# Fitting a helical minibinder to a CUE domain-containing protein

The starting design is a 64-residue minibinder that lays three helices against its target, a CUE domain-containing protein from Micromonosporaceae. All structures and binding outcomes here come from computation, and none has been measured.

Starting binder: SEEETRFIYRLIRRLAPNEEGKRKLRKSFYAFKIQLKEGGILSPKEIRELVSKIESVMKKVLSN

Target: MNRSVTDDAEAESQVPDAEDGALIEILSVLRQHFPEVDDATVVEHVNDIHKRYAAAPVRDFVPLLVEREARATLTRLTGETVPAPDQRAE

Here is the predicted structure of the unmutated complex.
């Protein structure tokens, strides 16, 4: 019967969370809407915007803010955006 | 805009999968509204629009 009491001393070096999952979803959506922008550029903008919220104490809605601002940035970058037509939806 | 609404819907569903999550989401949203007003990043109009969209989705998700 072995008991090691010092097994969780350095478990907090890196924690993936729902925020990272939401950022991945944002990248997927933005790639679909801005196919003329390469993946590296989309990632760079999303990461730069996300850093601006690094100190925000409420984290749950940060991905929403990131998506909103990244979409605006990519729209300005491309000079034109093709809105998703509602006639594709049934 | 509709894609933003779908993103909000998915985000809220992820945050509030059960009754405990719903309660935590309401608390977090209250704090988020204060954070937006204190941060000064968004204009009052932008805050109102964003808060209204989130509230609309919360009513649908938390009512079901």
């Amino acid at each position: 019967m072995n008991r090691s009491v010092t097994d969780d001393a350095e478990a907090e070096s890196q924690v993936p969370d729902a925020e990272d999952g939401a950022l991945i979803e944002i990248l997927s959506v933005l790639r679909q809407h801005f196919p003329e922008v390469d993946d590296a550029t989309v990632v760079e903008h999303v990461n730069d915007i996300h850093k601006r919220y690094a100190a925000a104490p409420v984290r749950d809605f940060v991905p929403l803010l990131v998506e909103r601002e990244a979409r605006a940035t990519l729209t300005r970058l491309t000079g034109e955006t093709v809105p998703a037509p509602d006639q594709r939806a049934e | 805009s509709e894609e933003e609404t779908r993103f909000i819907y998915r985000l809220i569903r992820r945050l509030a999968p059960n009754e405990e999550g719903k309660r935590k989401l309401r608390k977090s949203f209250y704090a988020f509204k204060i954070q937006l007003k204190e941060g000064g990043i968004l204009s009052p109009k932008e805050i109102r629009e964003l808060v209204s969209k989130i509230e609309s989705v919360m009513k649908k998700v938390l009512s079901n």

The binder's F7, I8, L11, L25, F29, F32, L36 and I54 cover a hydrophobic patch centred on the target's F61, L64 and L65. Around it, the binder's E3, E4, R10 and R14 form salt bridges, while its S28 and Q35 hydrogen-bond to a target loop.

Each variant is built on the best design so far and compared with it. Below, residues belong to the binder unless identified as the target's.

## Helix 2 and the target's loop

What happens when L15R and F32Y are made together? L15 rests against the target's D60, and F32 against the target's V58, F61 and L65. Computed binding goes down sharply, and the binder has no reliable placement. Burying a tyrosine hydroxyl among hydrophobic groups may be costly, but the arginine could also be responsible.

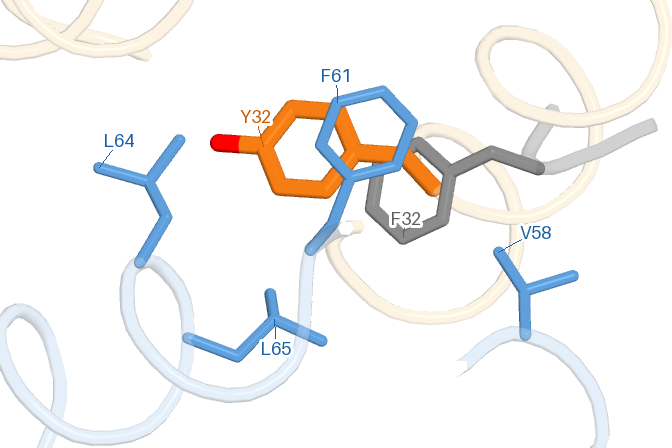
F32Y beside the target's V58, F61, L64 and L65, with the old side chain gray, the new one orange and target residues blue. Each close-up shows one of several predicted models, with close polar atoms joined by dashes; the description keeps to bonds found in a majority of the models.

L25 touches the target's F61, so how does the aromatic substitution L25F fare? It is inferior by the score. F25 still meets that ring, and I41 now reaches the target's Y53, so the contacts do not explain the decline.

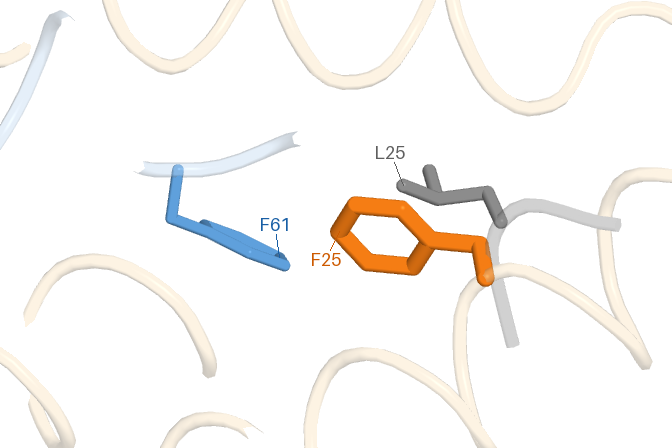
L25F next to the target's F61.

Q35 lies along the target's A56, P57 and V58 and hydrogen-bonds to the backbone of the last. What does Q35E do? Predicted affinity is far lower, with no dependable bound structure. Glutamate has a similar shape but adds a charge and cannot donate a hydrogen bond, which this backbone contact may require.

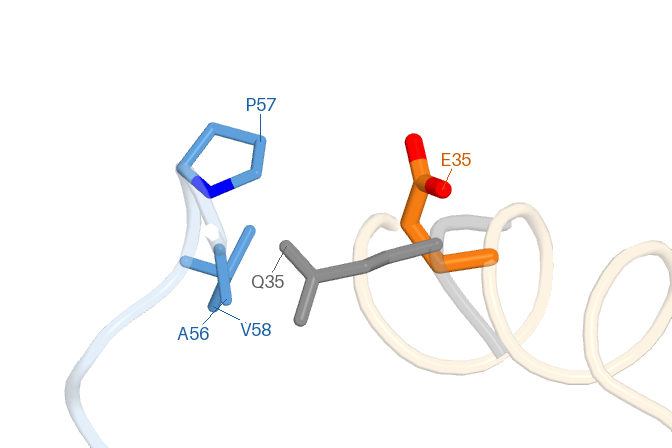
Q35E with the target's A56, P57 and V58.

## Helix 1 and its partners across the site

How do E3N and L50V fare as a pair? E3 hydrogen-bonds to the target's H33 and forms a salt bridge with its R71, while L50 only grazes the target's L65 and R68. The pair is predicted to be highly damaging, and the docking becomes uncertain. Short, neutral asparagine cannot keep the salt bridge, although valine might also disturb helix 3.

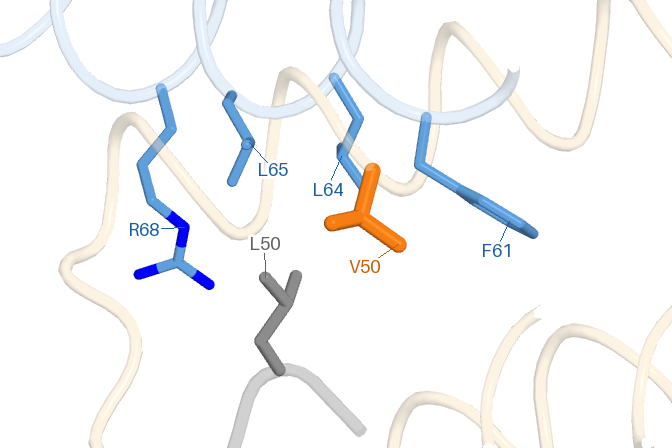
L50V near the target's F61, L64, L65 and R68.

F7 sits against the target's I26, P63 and L64, and R14 pairs with the target's E25. What follows from F7M with R14D? The variant badly underperforms in silico and finds no convincing position. Methionine lacks the broad face of a ring, and aspartate would bring negative charge toward a glutamate; either could matter.

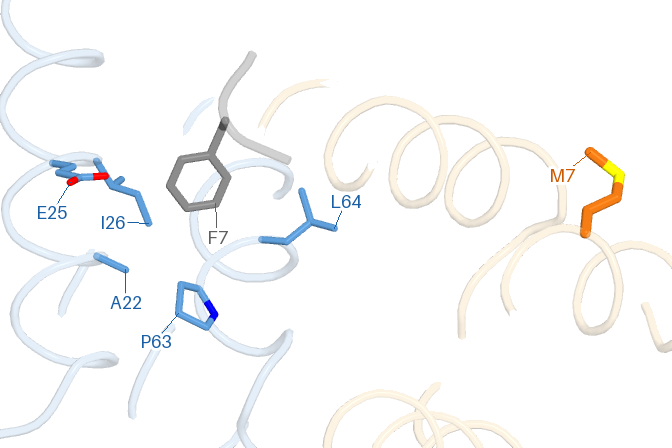
F7M among the target's A22, E25, I26, P63 and L64.

And what of R14L with L25I, which changes that same partner of the target's E25 and the leucine on the target's F61? Computed binding falls steeply, leaving the arrangement of the complex unresolved. Losing the salt bridge is a cause that would fit both changes at position 14, though neither is tested alone.

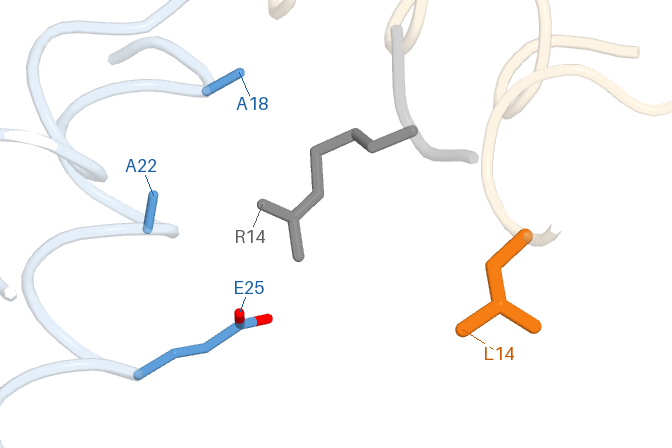
R14L facing the target's A18, A22 and E25.

## Around the target's D60 and F61

F32 covers the target's V58, F61 and L65, and the loop residue L42 just brushes the last of these. How does F32M with L42I compare? It is far inferior by the score, with no trustworthy binding geometry. Flexible methionine may fill the space less well than a ring, but the loop change cannot be excluded.

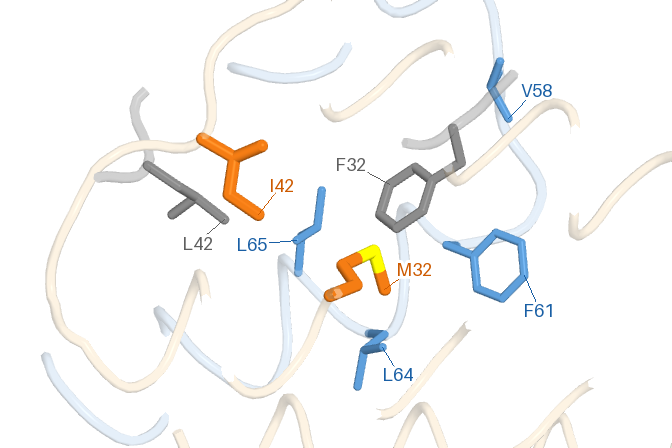
F32M and L42I with the target's V58, F61, L64 and L65.

What is the effect of L11Q, at a leucine lying on the target's F61 and L64? Predicted affinity is much lower, and the binder cannot be placed with confidence. An amide here would probably give up hydrogen bonds to water and find few replacements on the hydrophobic patch.

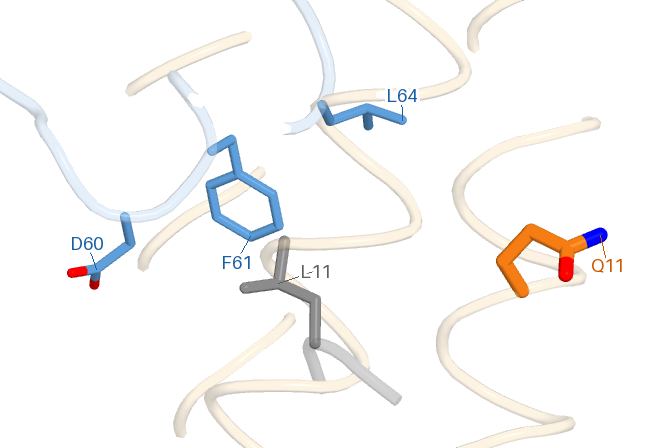
L11Q beside the target's D60, F61 and L64.

S28 hydrogen-bonds to the target's D60. How does a positive charge, S28K, suit that spot? The substitution is predicted to be severely damaging, and no clear binding mode emerges. The charges are complementary, but lysine may be too long for a space that serine spans.

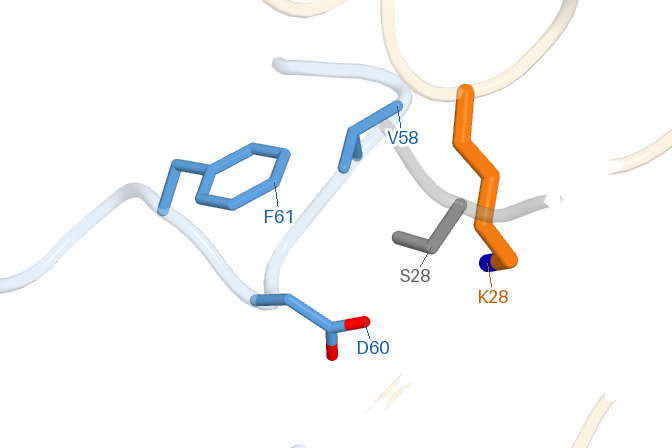
S28K near the target's V58, D60 and F61.

What comes of combining E4Q and F32L? E4 forms a salt bridge with the target's R68 while lying near the like-charged target E67, and F32 rests on the target's V58, F61 and L65. Computed binding drops a long way, and the pose is doubtful. Glutamine removes attraction along with repulsion, and leucine offers less surface than phenylalanine, so either may contribute.

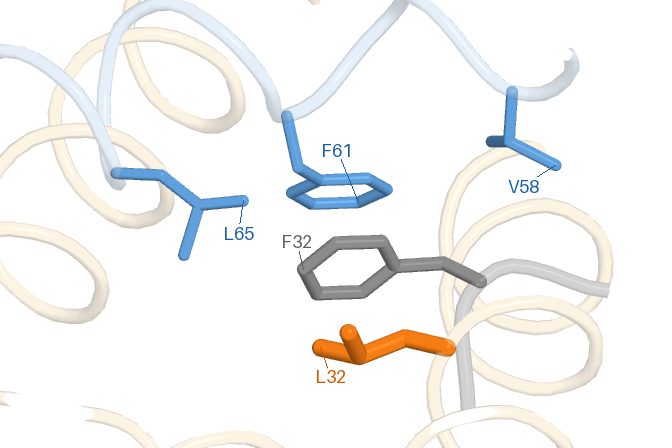
F32L with the target's V58, F61 and L65.

L11 contacts the target's F61 and L64, and L15 the target's D60. Where do L11T and L15P leave the design? It underperforms in silico. T11 only skims the target's L64 and P15 makes no lasting contact, although I41 picks up the target's Y53. Reduced hydrophobic coverage is a likely cause, and proline may also distort the end of helix 1.

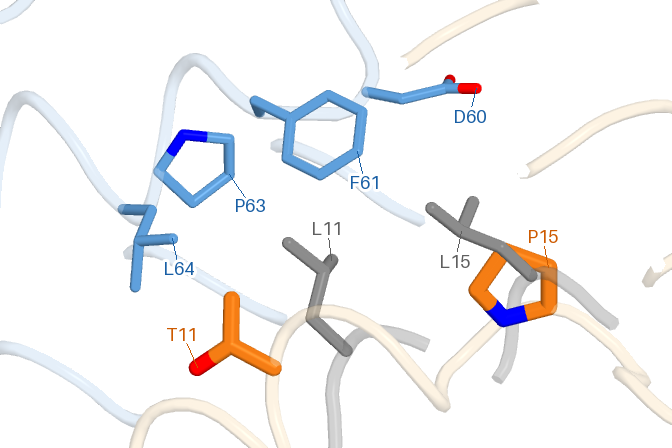
L11T and L15P near the target's D60, F61, P63 and L64.

F29 also leans on the target's F61. What does F29L make of that contact? Computed binding goes up, and this variant becomes the best design so far. L29 keeps the contact, and E4 now lies snugly against the target's R68. A smaller but still hydrophobic side chain may let the helices settle more comfortably.

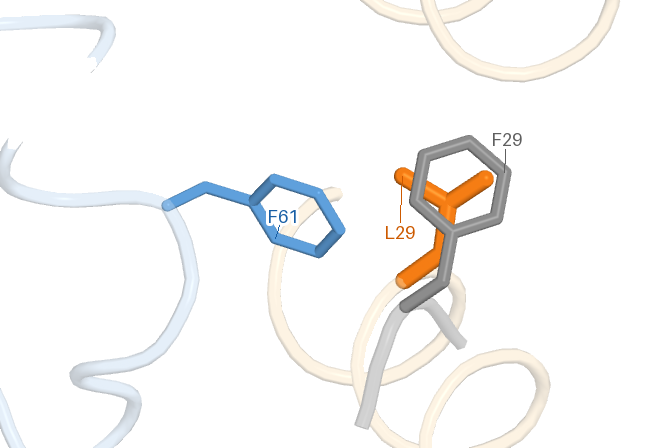
F29L against the target's F61.

## The rim of the interface and the residues beside it

With L29 in place, Q35 touches the target's P57 and V58 and retains its backbone hydrogen bond. How does Q35N behave? Predicted affinity is far lower, with no credible docked structure. Asparagine keeps the amide but is one carbon shorter. Together with Q35E, this suggests that the site needs both glutamine's reach and its chemistry.

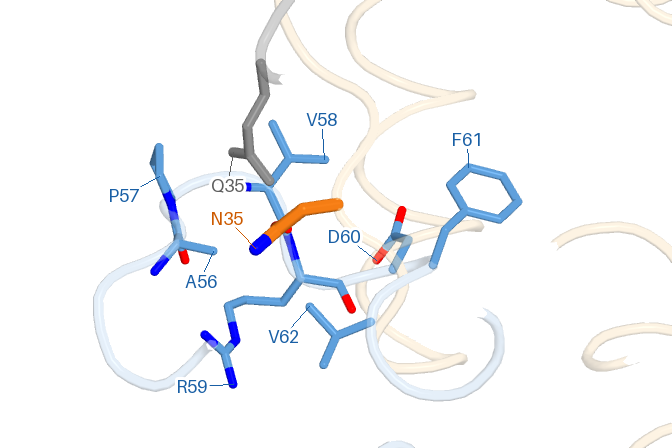
Q35N along the target's loop, including A56, P57 and V58.

E4 lies against the target's L64 and R68, pairing with the arginine while close to the target's E67. What does E4I do here? It underperforms heavily in silico, and the binder's position becomes unreliable. The salt bridge probably outweighs the nearby repulsion, which would also fit the variant containing E4Q.

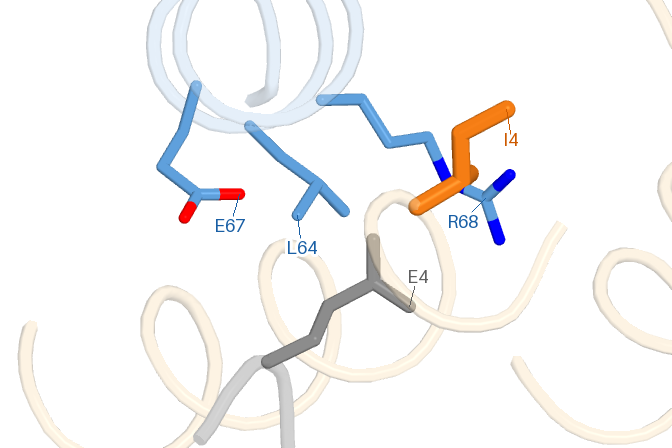
E4I beside the target's L64, E67 and R68.

What about E20R with L29S? E20 has no persistent partner on the target, whereas L29 touches the target's F61. The pair is predicted to be very damaging and yields no settled complex. Serine is probably too small and polar to cover the ring, though the charge reversal may play a part.

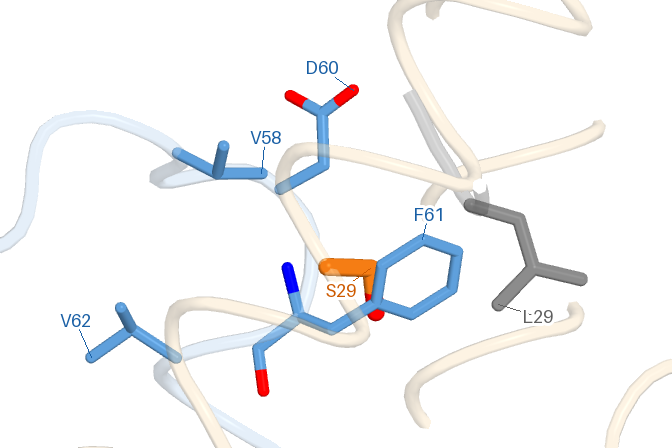
L29S near the target's V58, D60, F61 and V62.

L15 rests on the target's D60. How does the larger side chain of L15Y fare? The variant is markedly inferior by the score. Y15 keeps that contact and adds the target's A18, so the contacts leave the result unexplained: touching more of the target does not guarantee a better prediction.

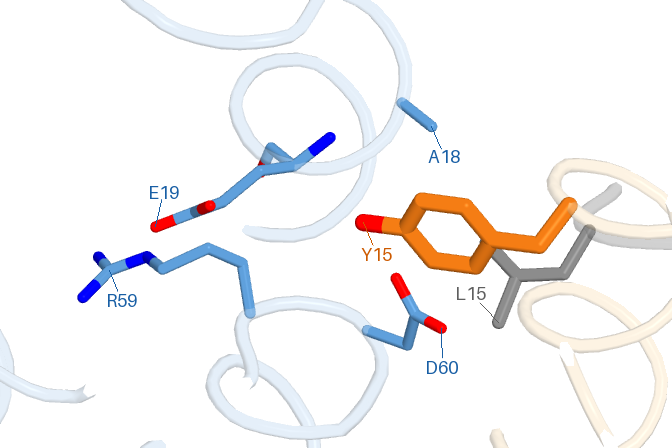
L15Y with the target's A18, E19, R59 and D60.

L11 sits on the target's F61, and A31 lightly touches the target's V58. What results from L11M with A31P? Computed binding goes far down, without a well-defined pose. Proline could kink helix 2 just before F32 and Q35, and methionine may fit less well than leucine; their effects cannot be separated.

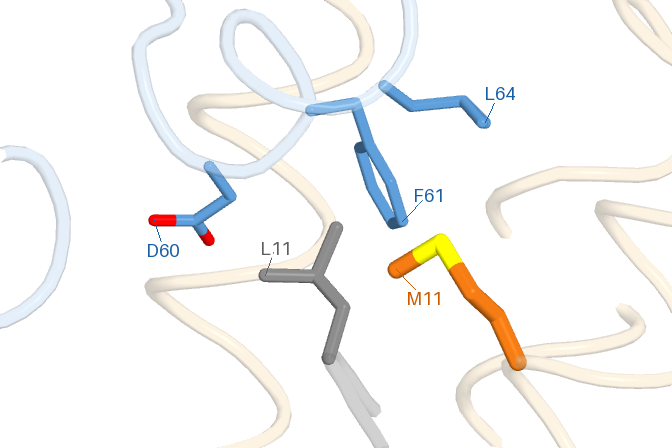
L11M next to the target's D60, F61 and L64.

Neither K24 in helix 2 nor the terminal N64 holds a steady contact with the target. What do K24R and N64Q bring? The variant outperforms the best design so far in silico and is carried forward. R24 forms a salt bridge with the target's D60, while Q64 remains free of the target. Arginine's longer reach and broad charged tip offer the likelier explanation, although it is not tested alone.

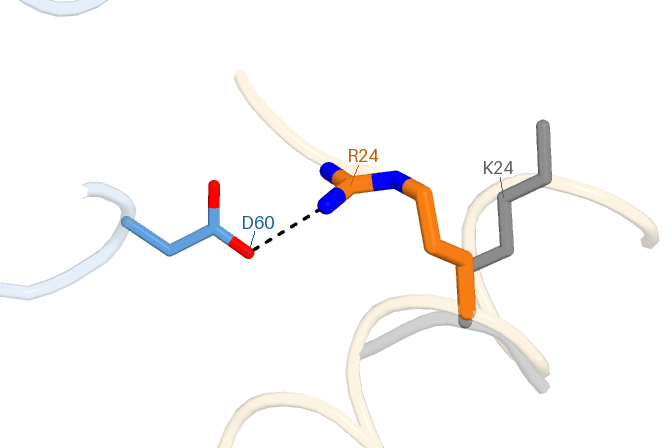
K24R and the target's D60.

## What this target wants from a binder

The best design overall carries K24R, F29L and N64Q. It is far superior to the start by the score, and its interface is predicted with confidence.

Final binder: SEEETRFIYRLIRRLAPNEEGKRRLRKSLYAFKIQLKEGGILSPKEIRELVSKIESVMKKVLSQ

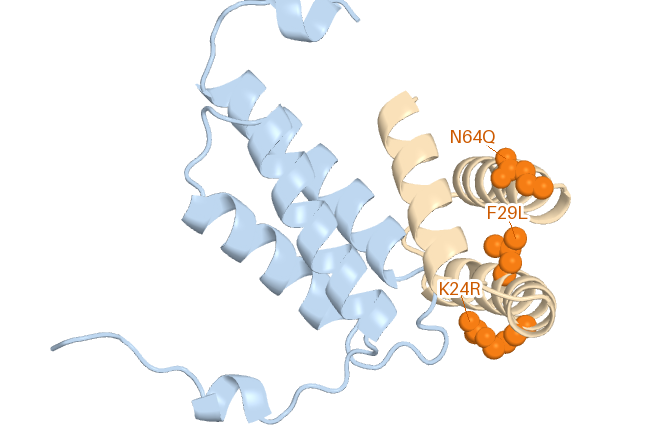
The final complex, with the target pale blue, the binder pale orange and side chains that differ from the start as orange spheres.

The predictions favor well-fitted hydrophobic cover over the target's F61, L64 and L65. That means leucine at binder positions 11, 25 and 29, supported by I8, L36, L50 and I54. They also favor keeping F7 and F32, although those rings are only ever changed alongside other residues.

At the rim, they favor glutamine at 35 for the target's V58 backbone, and S28, L15 and probably R24 around the target's D60. The preferred design keeps E3 and E4 opposite the target's R71 and R68, and R10 and R14 opposite the target's E25.

The modelled outcomes argue against polar side chains on the hydrophobic patch, added bulk at 15, 25 or 28, a shorter or charged residue at 35, and lost salt bridges. With less certainty, they also discourage proline within the binder's helices.